Researcher: The target is a signal transduction histidine kinase from Thiohalobacter, possibly just one domain of it.

Target sequence: MNRPSTNTAVTAEHPHRDVLEAALMYLMTRYTQKPCPGLARGIMHHLQMLLAHPDLADSPVDRSAYESLLNDWGLIAFEHNCPVHAAGAAGQSMH

Starting nanobody: QVQLQESGGGLVQPGGSLRLSCAASGTDFSRSFLGWYRQAPGKERELVASILSDGRAVYAESVEGRFTISRDNVKNTLYLQMNSLKPEDTAMYYCRDFRTNSWGQGTQVTVSS

Modelled complex:
């Protein structure tokens, strides 16, 4: 039985690691097609969930890789959040 | 430069509560992705809770329902409300700002009778 270290029952309460990793790769691919702040924040959220995932408790190399990615995507998302989106300026943020 | 200062740790009985604070200077938290980590003796450091600049929070499964991360961008401060504390929550707790890759020096939480 291959189970997460903190969840001994099969449940659908939170996504499996494989689902999170697949979604992450999909969102990153979408970002290369059309960079936008919403995609960057979605990528960060999935990395956030992966870093909190019990399956990574025994995987320090994977945790380190995901932490590095989160740092990089945090910087990318910060650049999008520089004053463009903060005030909802008339019409310019609709593209 | 960026400085992060944790406070609010201490000794508490099982079932008790503590509120940790992390005050920042030299940076603007309102644009930051922030987190609380902990490290128990002999264990690797682990992410406990994190919060995006828009307020969306994620928790480690071991603390979900008991801990609440929050932020006050006016005071430039990150919080961790810890309820229903257990001996396994005993650790040094660290604040991290992912945007600047900055860490605090930590505050000790000890849960013991």
């Amino acid at each position: 039985m291959n189970r997460p270290s903190t969840n001994t029952a099969v449940t659908a309460e939170h996504p499996h690691r494989d689902v999170l990793e697949a979604a992450l790769m999909y969102l990153m691919t979408r970002y290369t097609q059309k960079p936008c702040p919403g995609l960057a924040r979605g990528i960060m959220h999935h990395l956030q969930m992966l870093l909190a995932h019990p399956d990574l408790a025994d995987s320090p190399v994977d945790r380190s890789a995901y932490e590095s990615l989160l740092n990089d995507w945090g910087l990318i998302a910060f650049e999008h959040n520089c004053p463009v989106h903060a005030a909802g300026a008339a019409g310019q943020s609709m593209h | 430069q960026v400085q992060l200062q944790e406070s609010g740790g201490g000794l508490v009985q099982p079932g008790g509560s503590l509120r940790l604070s992390c005050a920042a200077s030299g940076t603007d938290f309102s644009r930051s992705f922030l987190g609380w980590y902990r490290q128990a003796p002999g264990k690797e450091r682990e992410l406990v809770a994190s919060i995006l600049s828009d307020g969306r929070a994620v928790y480690a499964e071991s603390v979900e329902g008991r801990f609440t991360i929050s932020r006050d961008n006016v005071k430039n401060t990150l919080y961790l409300q810890m309820n229903s504390l257990k001996p396994e929550d005993t650790a040094m707790y660290y604040c991290r700002d992912f945007r600047t890759n900055s860490w605090g020096q930590g505050t000790q939480v000890t849960v013991s009778s």

Modeller: All structures and effects on binding discussed here are computed predictions, not measurements.

Researcher: Numbering sequentially along each chain, what do the nanobody mutations R31V in CDR1 and L52A in CDR2 do?

Modeller: The variant comes out behind the starting design in the prediction. Both side chains shrink, and a positive charge goes. Neither design docks in a reliable position, so contacts cannot explain the difference.

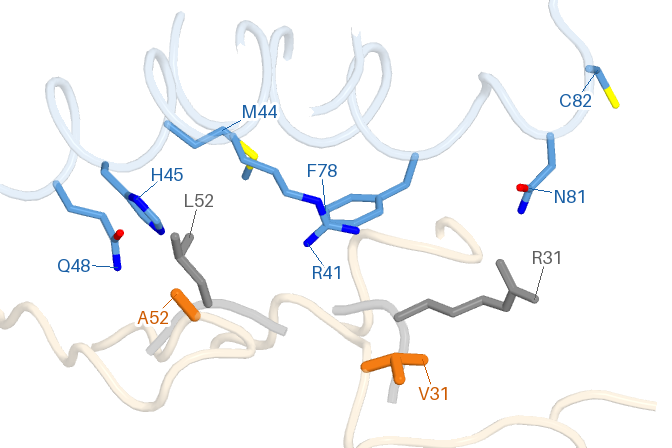
R31V and L52A near the target's Arg41, Met44, Gln48 and Phe78, with old side chains gray, new ones orange and target residues blue. Here and below, any dashes link polar atoms that lie close in one sampled model; the description keeps to bonds found in a majority of the models.

Researcher: And L52I with Y59F, both in CDR2?

Modeller: The prediction puts that about level with the start. These are conservative swaps, moving a branch point and removing a hydroxyl, and the binding mode stays uncertain. The starting design remains our template.

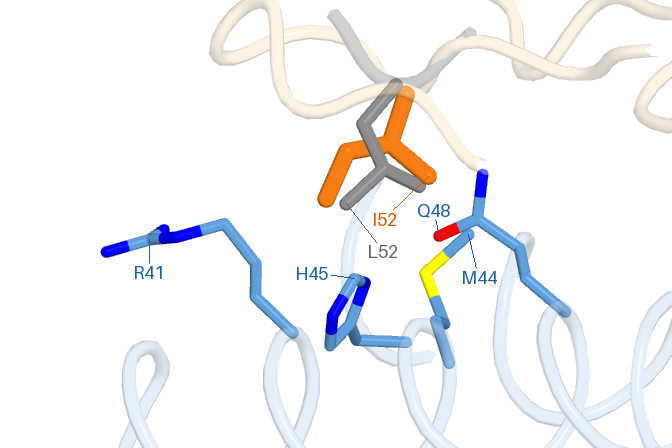
L52I with the target's Arg41, Met44, His45 and Gln48.

Researcher: What about Y59D alone?

Modeller: It comes out ahead in the prediction and becomes the template. A small acid replaces an aromatic ring, and the nanobody now settles into a definite pose. Asp59 only grazes the target's His14 and Ala52, too little contact to explain the gain.

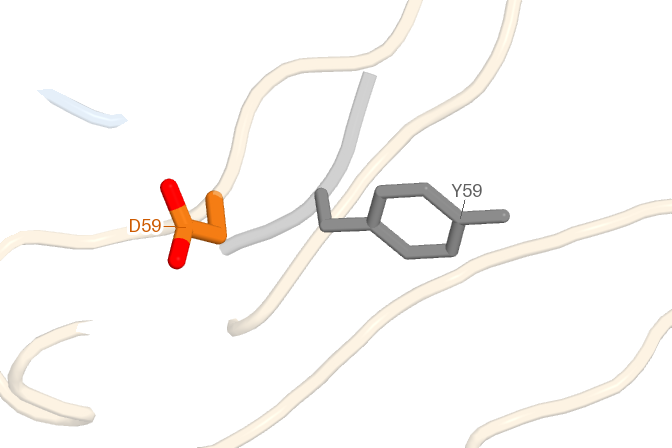
Y59D, with no target residue close enough to be drawn.

Researcher: Next is R56L in CDR2 with R96H in CDR3.

Modeller: The prediction places this pair ahead, and both are carried forward. Arg56 lay against the target's His45, with a backbone hydrogen bond to Gln48. Leu56 keeps both contacts and adds the target's Arg41, which now also forms a salt bridge with the nanobody's Asp54. His96, meanwhile, loses the salt bridge that Arg96 made with the target's Glu67 and has no lasting contact.

Removing a positive charge near Arg41 plausibly outweighs that loss, but the two mutations cannot be credited separately.

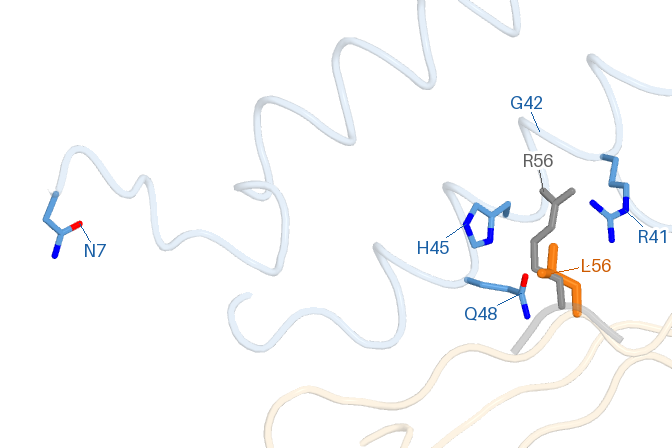
R56L among the target's Arg41, Gly42, His45 and Gln48.

Researcher: How does V58S in CDR2 fare together with F98W in CDR3?

Modeller: It falls far behind the template in the prediction. Val58 touches the target's Gln48 and Met49, while serine reaches only Gln48. Phe98 rests on the target's Glu67 and Leu70, and the larger tryptophan trades Glu67 for Asn71. This variant alone cannot apportion the cost.

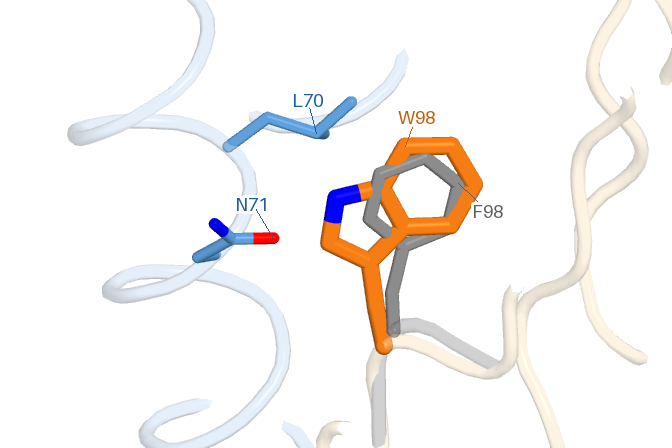
F98W beside the target's Leu70 and Asn71, with the old binder laid onto the new pose.

Researcher: What happens with F33L in CDR1 and D54S in CDR2?

Modeller: That variant is predicted to land far behind, with no dependable pose. In the template, Phe33 spreads across the target's Met44, Leu70, Asn71 and Gly74, and Asp54 pairs with Arg41. Leucine lacks the flat ring and serine lacks the charge, so either could be responsible.

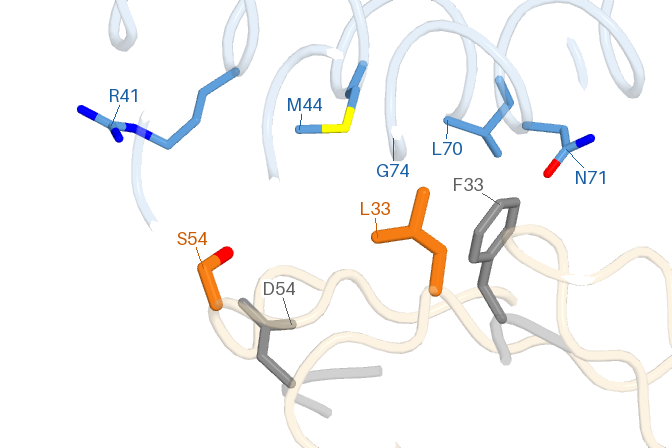
F33L and D54S with the target's Arg41, Met44, Leu70, Asn71 and Gly74.

Researcher: And F33L paired with D54L?

Modeller: Again far behind in the prediction, and the docking becomes uncertain. A hydrophobic residue at 54 cannot replace the salt bridge to the target's Arg41 any more than serine can. Since both variants contain F33L, though, they do not isolate the acid.

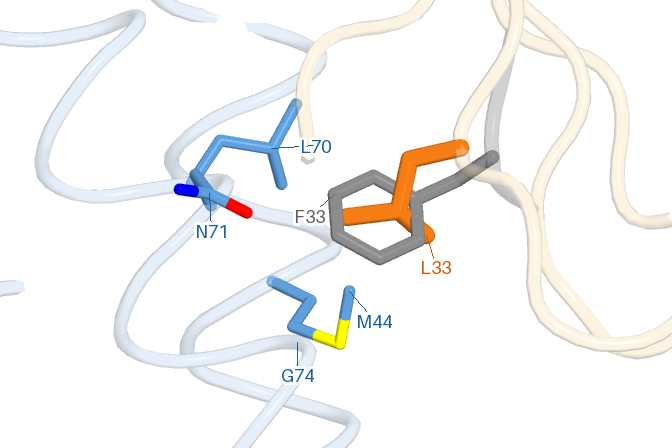
F33L near the target's Met44, Leu70, Asn71 and Gly74, with the variant laid onto the earlier design's pose.

Researcher: Suppose Phe33 stays, and the mutations are D54W and F98L.

Modeller: The result is far behind in the prediction, without a settled binding mode. Tryptophan puts a bulky neutral ring where the acid met the target's Arg41, and leucine removes the aromatic face that lay on Glu67 and Leu70. Loss of Asp54 is a recurring suspect, but once more it has company.

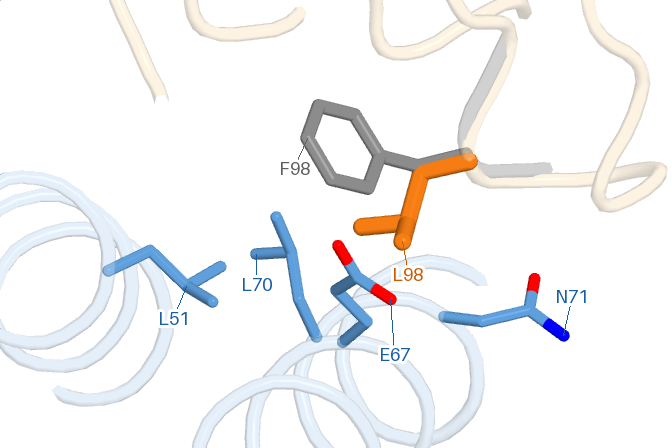
F98L near the target's Leu51, Glu67, Leu70 and Asn71, with the variant laid onto the earlier design's pose.

Researcher: What does F98W do by itself?

Modeller: It comes out behind in the prediction, though by less than with V58S. Trp98 keeps phenylalanine's contacts with the target's Glu67 and Leu70 and adds Leu51. Touching more residues need not mean fitting better: the double ring may be awkwardly large here, although the contacts do not show the penalty.

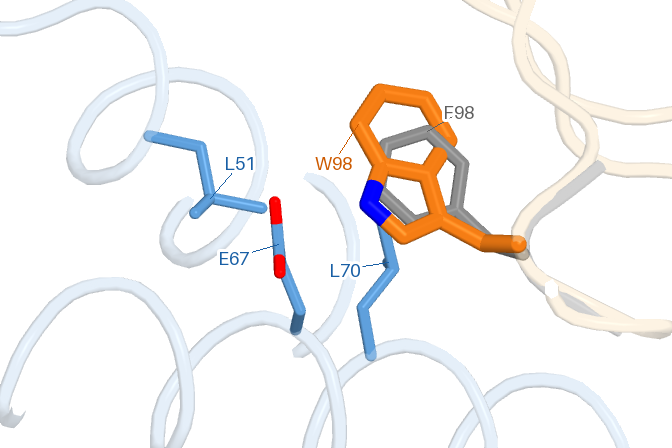
F98W against the target's Leu51, Glu67 and Leu70.

Researcher: How about S53P in CDR2?

Modeller: The prediction leaves it far behind. Ser53 has no persistent target contact, whereas proline meets the target's Phe78. However, the pose shifts, and the nanobody's Leu56 loses its contact with Arg41. Proline restricts the backbone, so it may distort the loop that presents Asp54 and Leu56.

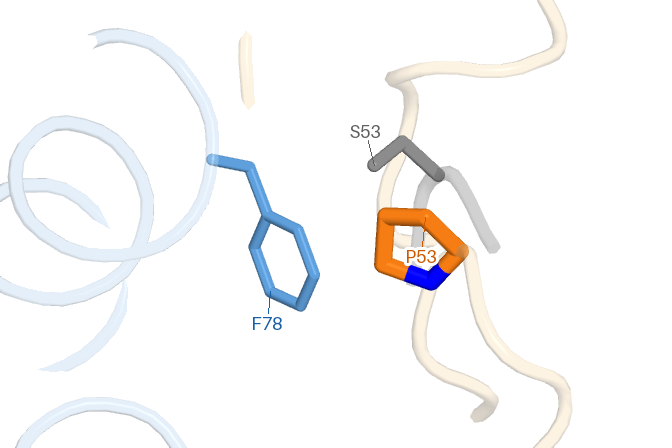
S53P next to the target's Phe78.

Researcher: And V58S on its own?

Modeller: It finishes roughly even with the template in the prediction and is not adopted. Serine keeps the contact with the target's Gln48 and gives up Met49, while the nanobody's Phe98 gains a backbone hydrogen bond to the target's Asn71. Valine's extra packing seems dispensable. The large drop with V58S and F98W therefore appears to come from the tryptophan, worsened by the combination.

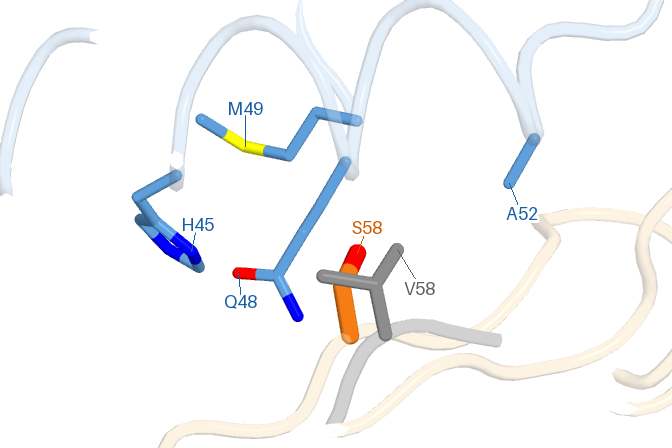
V58S with the target's His45, Gln48, Met49 and Ala52.

Researcher: What comes of I51S with D54F, both in CDR2?

Modeller: They come out far behind in the prediction, and no clear pose survives. Phenylalanine cannot form the salt bridge with the target's Arg41. The nanobody's Ile51 only brushes the target's Gln48, but this position usually faces the nanobody's own core, so serine might weaken the loop's support as well.

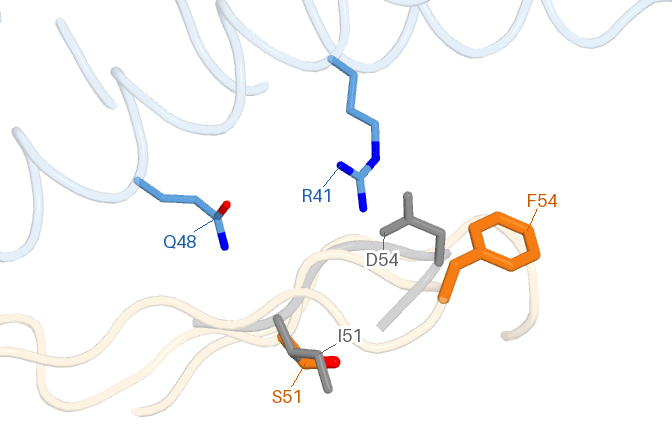
I51S and D54F near the target's Arg41 and Gln48, with the variant laid onto the earlier design's pose.

Researcher: Then I51D, leaving Asp54 in place?

Modeller: This too ends up far behind in the prediction, with uncertain docking. Losing a faint contact with the target's Gln48 hardly explains that. More likely, isoleucine's hydrophobic bulk holds CDR2 in shape and a charge there unsettles it, which would also fit the serine variant.

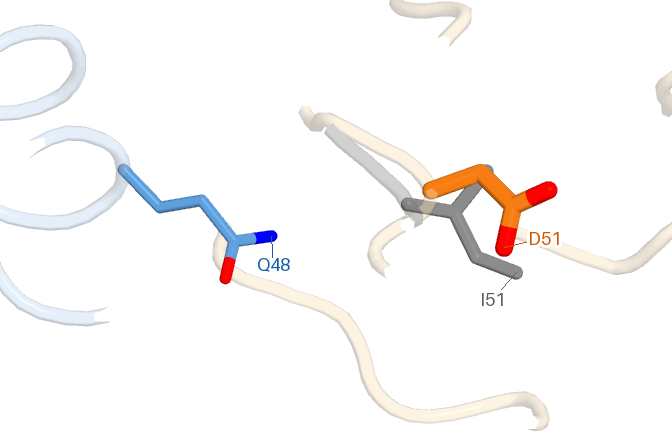
I51D near the target's Gln48, with the variant laid onto the earlier design's pose.

Researcher: What about its neighbour, with L52Y?

Modeller: Tyrosine puts the design far behind in the prediction, and the pose is no longer reliable. Leu52 nestles against the target's Met44 and Gln48. I infer that this helical surface suits a medium aliphatic side chain and cannot readily accommodate a longer, rigid ring with a hydroxyl.

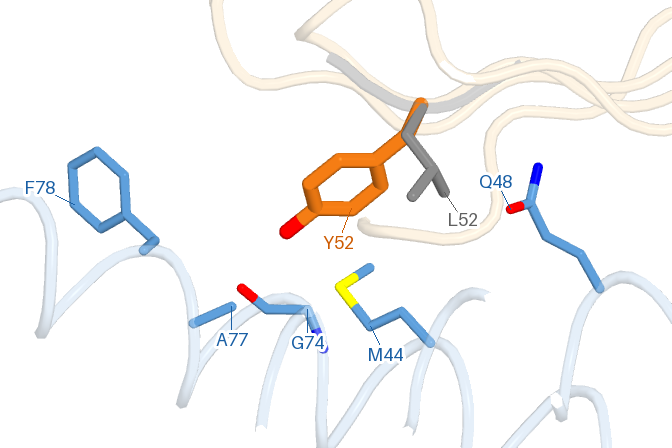
L52Y near the target's Met44, Gln48, Gly74 and Phe78, with the variant laid onto the earlier design's pose.

Researcher: How do R31L and D54G compare with the template?

Modeller: Far behind in the prediction, lacking a stable placement on the target. Arg31 lies against the target's Phe78, where an arginine can offer both its long chain and its flat charged tip. Leucine has neither the reach nor the charge. Glycine also removes the bridge to the target's Arg41 and may loosen CDR2, so the cause is ambiguous.

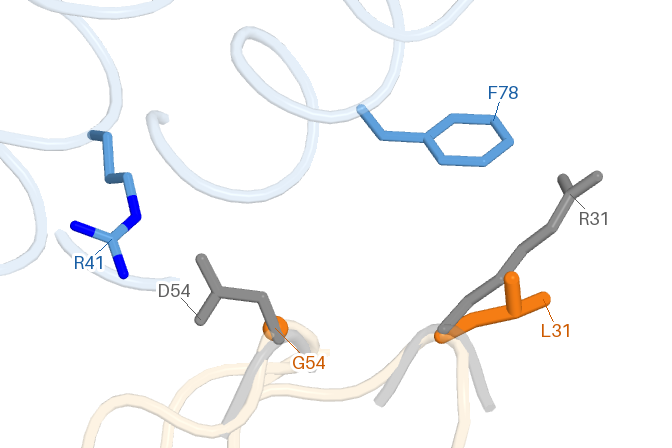
R31L and D54G near the target's Phe78 and Arg41, with the variant laid onto the earlier design's pose.

Researcher: And R31K together with A57I in CDR2?

Modeller: The prediction has them far behind, again without a convincing pose. Lysine keeps the charge but lacks arginine's flat group for meeting the target's Phe78. Ala57 makes only glancing contact with the target's Gln48, and a branched isoleucine could crowd the loop. Either explanation is possible.

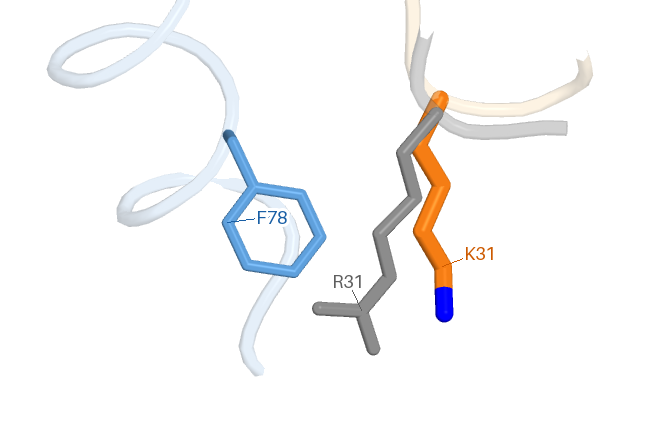
R31K near the target's Phe78, with the variant laid onto the earlier design's pose.

Researcher: What happens when F33Q is combined with V58S?

Modeller: That pair comes out ahead in the prediction, and both enter the template. Gln33 keeps phenylalanine's contacts with the target's Met44 and Leu70 but lets go of Asn71 and Gly74. Ser58 again holds Gln48 and loses Met49.

Because V58S alone made little difference, F33Q probably drives the gain, perhaps with the serine's help. A slimmer, flexible, polar side chain may sit more comfortably there, though the contacts do not establish why. It also shows that the earlier F33L variants did not simply lack an essential ring.

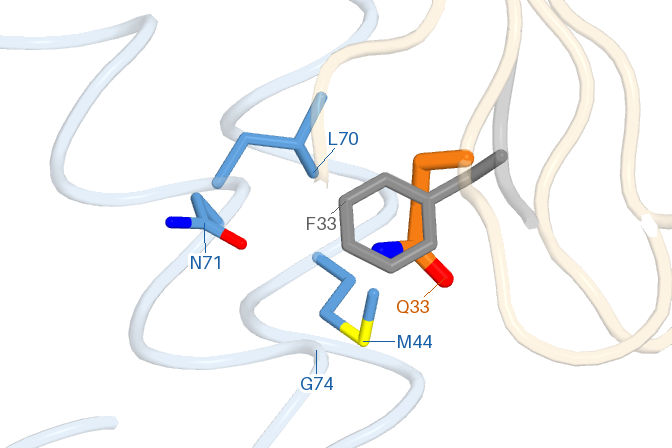
F33Q with the target's Met44, Leu70, Asn71 and Gly74.

Researcher: And D59R on that template?

Modeller: It moves ahead in the prediction and is kept. Asp59 was just skimming the target's Ala52, and Arg59 lightly touches both Ala52 and His14. The nanobody's framework Glu64 also gains a hydrogen bond to His14. Since an acid and a base have each helped at 59, a simple charge preference is unlikely, and the benefit may be indirect.

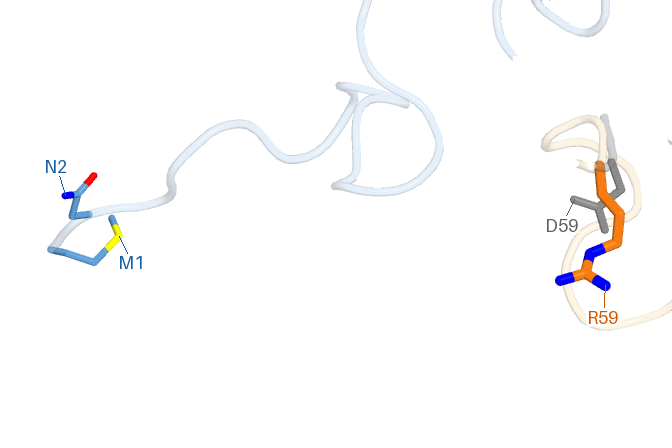
D59R with the target's Met1 and Asn2.

Researcher: Which design is best overall?

Modeller: This one, carrying F33Q, R56L, V58S, Y59R and R96H. It comes out far ahead of the start in the prediction, with a confidently modelled interface.

Final nanobody: QVQLQESGGGLVQPGGSLRLSCAASGTDFSRSQLGWYRQAPGKERELVASILSDGLASRAESVEGRFTISRDNVKNTLYLQMNSLKPEDTAMYYCHDFRTNSWGQGTQVTVSS

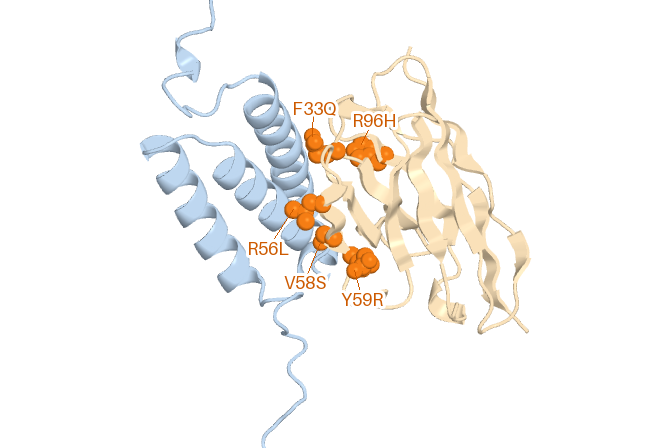
The whole final complex, with the target pale blue, the binder pale orange and side chains that differ from the start as orange spheres.

Researcher: So what does this target want from a binder?

Modeller: The predictions favor a largely helical site on the target, with CDR2 doing much of the work. The nanobody's Leu52 covers the target's Met44 and Gln48, Leu56 lies on Arg41 and His45, and Asp54 supplies an acid for Arg41. The target's Gln48 is a hub, hydrogen bonding with the nanobody's Ser50 and the backbone at 56, and touching the small Ser58.

Around that, they favor glutamine at 33 against the target's Met44 and Leu70, phenylalanine at 98 against Leu51, Glu67 and Leu70, and arginine at 31 against Phe78. The framework contributes too: Tyr37 hydrogen bonds to the target's Glu67, Arg45 makes a backbone hydrogen bond with Arg63, and Leu47 rests on Leu51 and Ala52. Framework Glu61 and Glu64 meet the target's His14, although Glu64 sits near the like-charged Glu13.

The predictions argue against tyrosine at 52, tryptophan at 98, proline at 53 and aspartate in place of the hydrophobic Ile51. They also favor leaving Asp54 and Arg31 intact, with the caveat that neither was ever changed alone.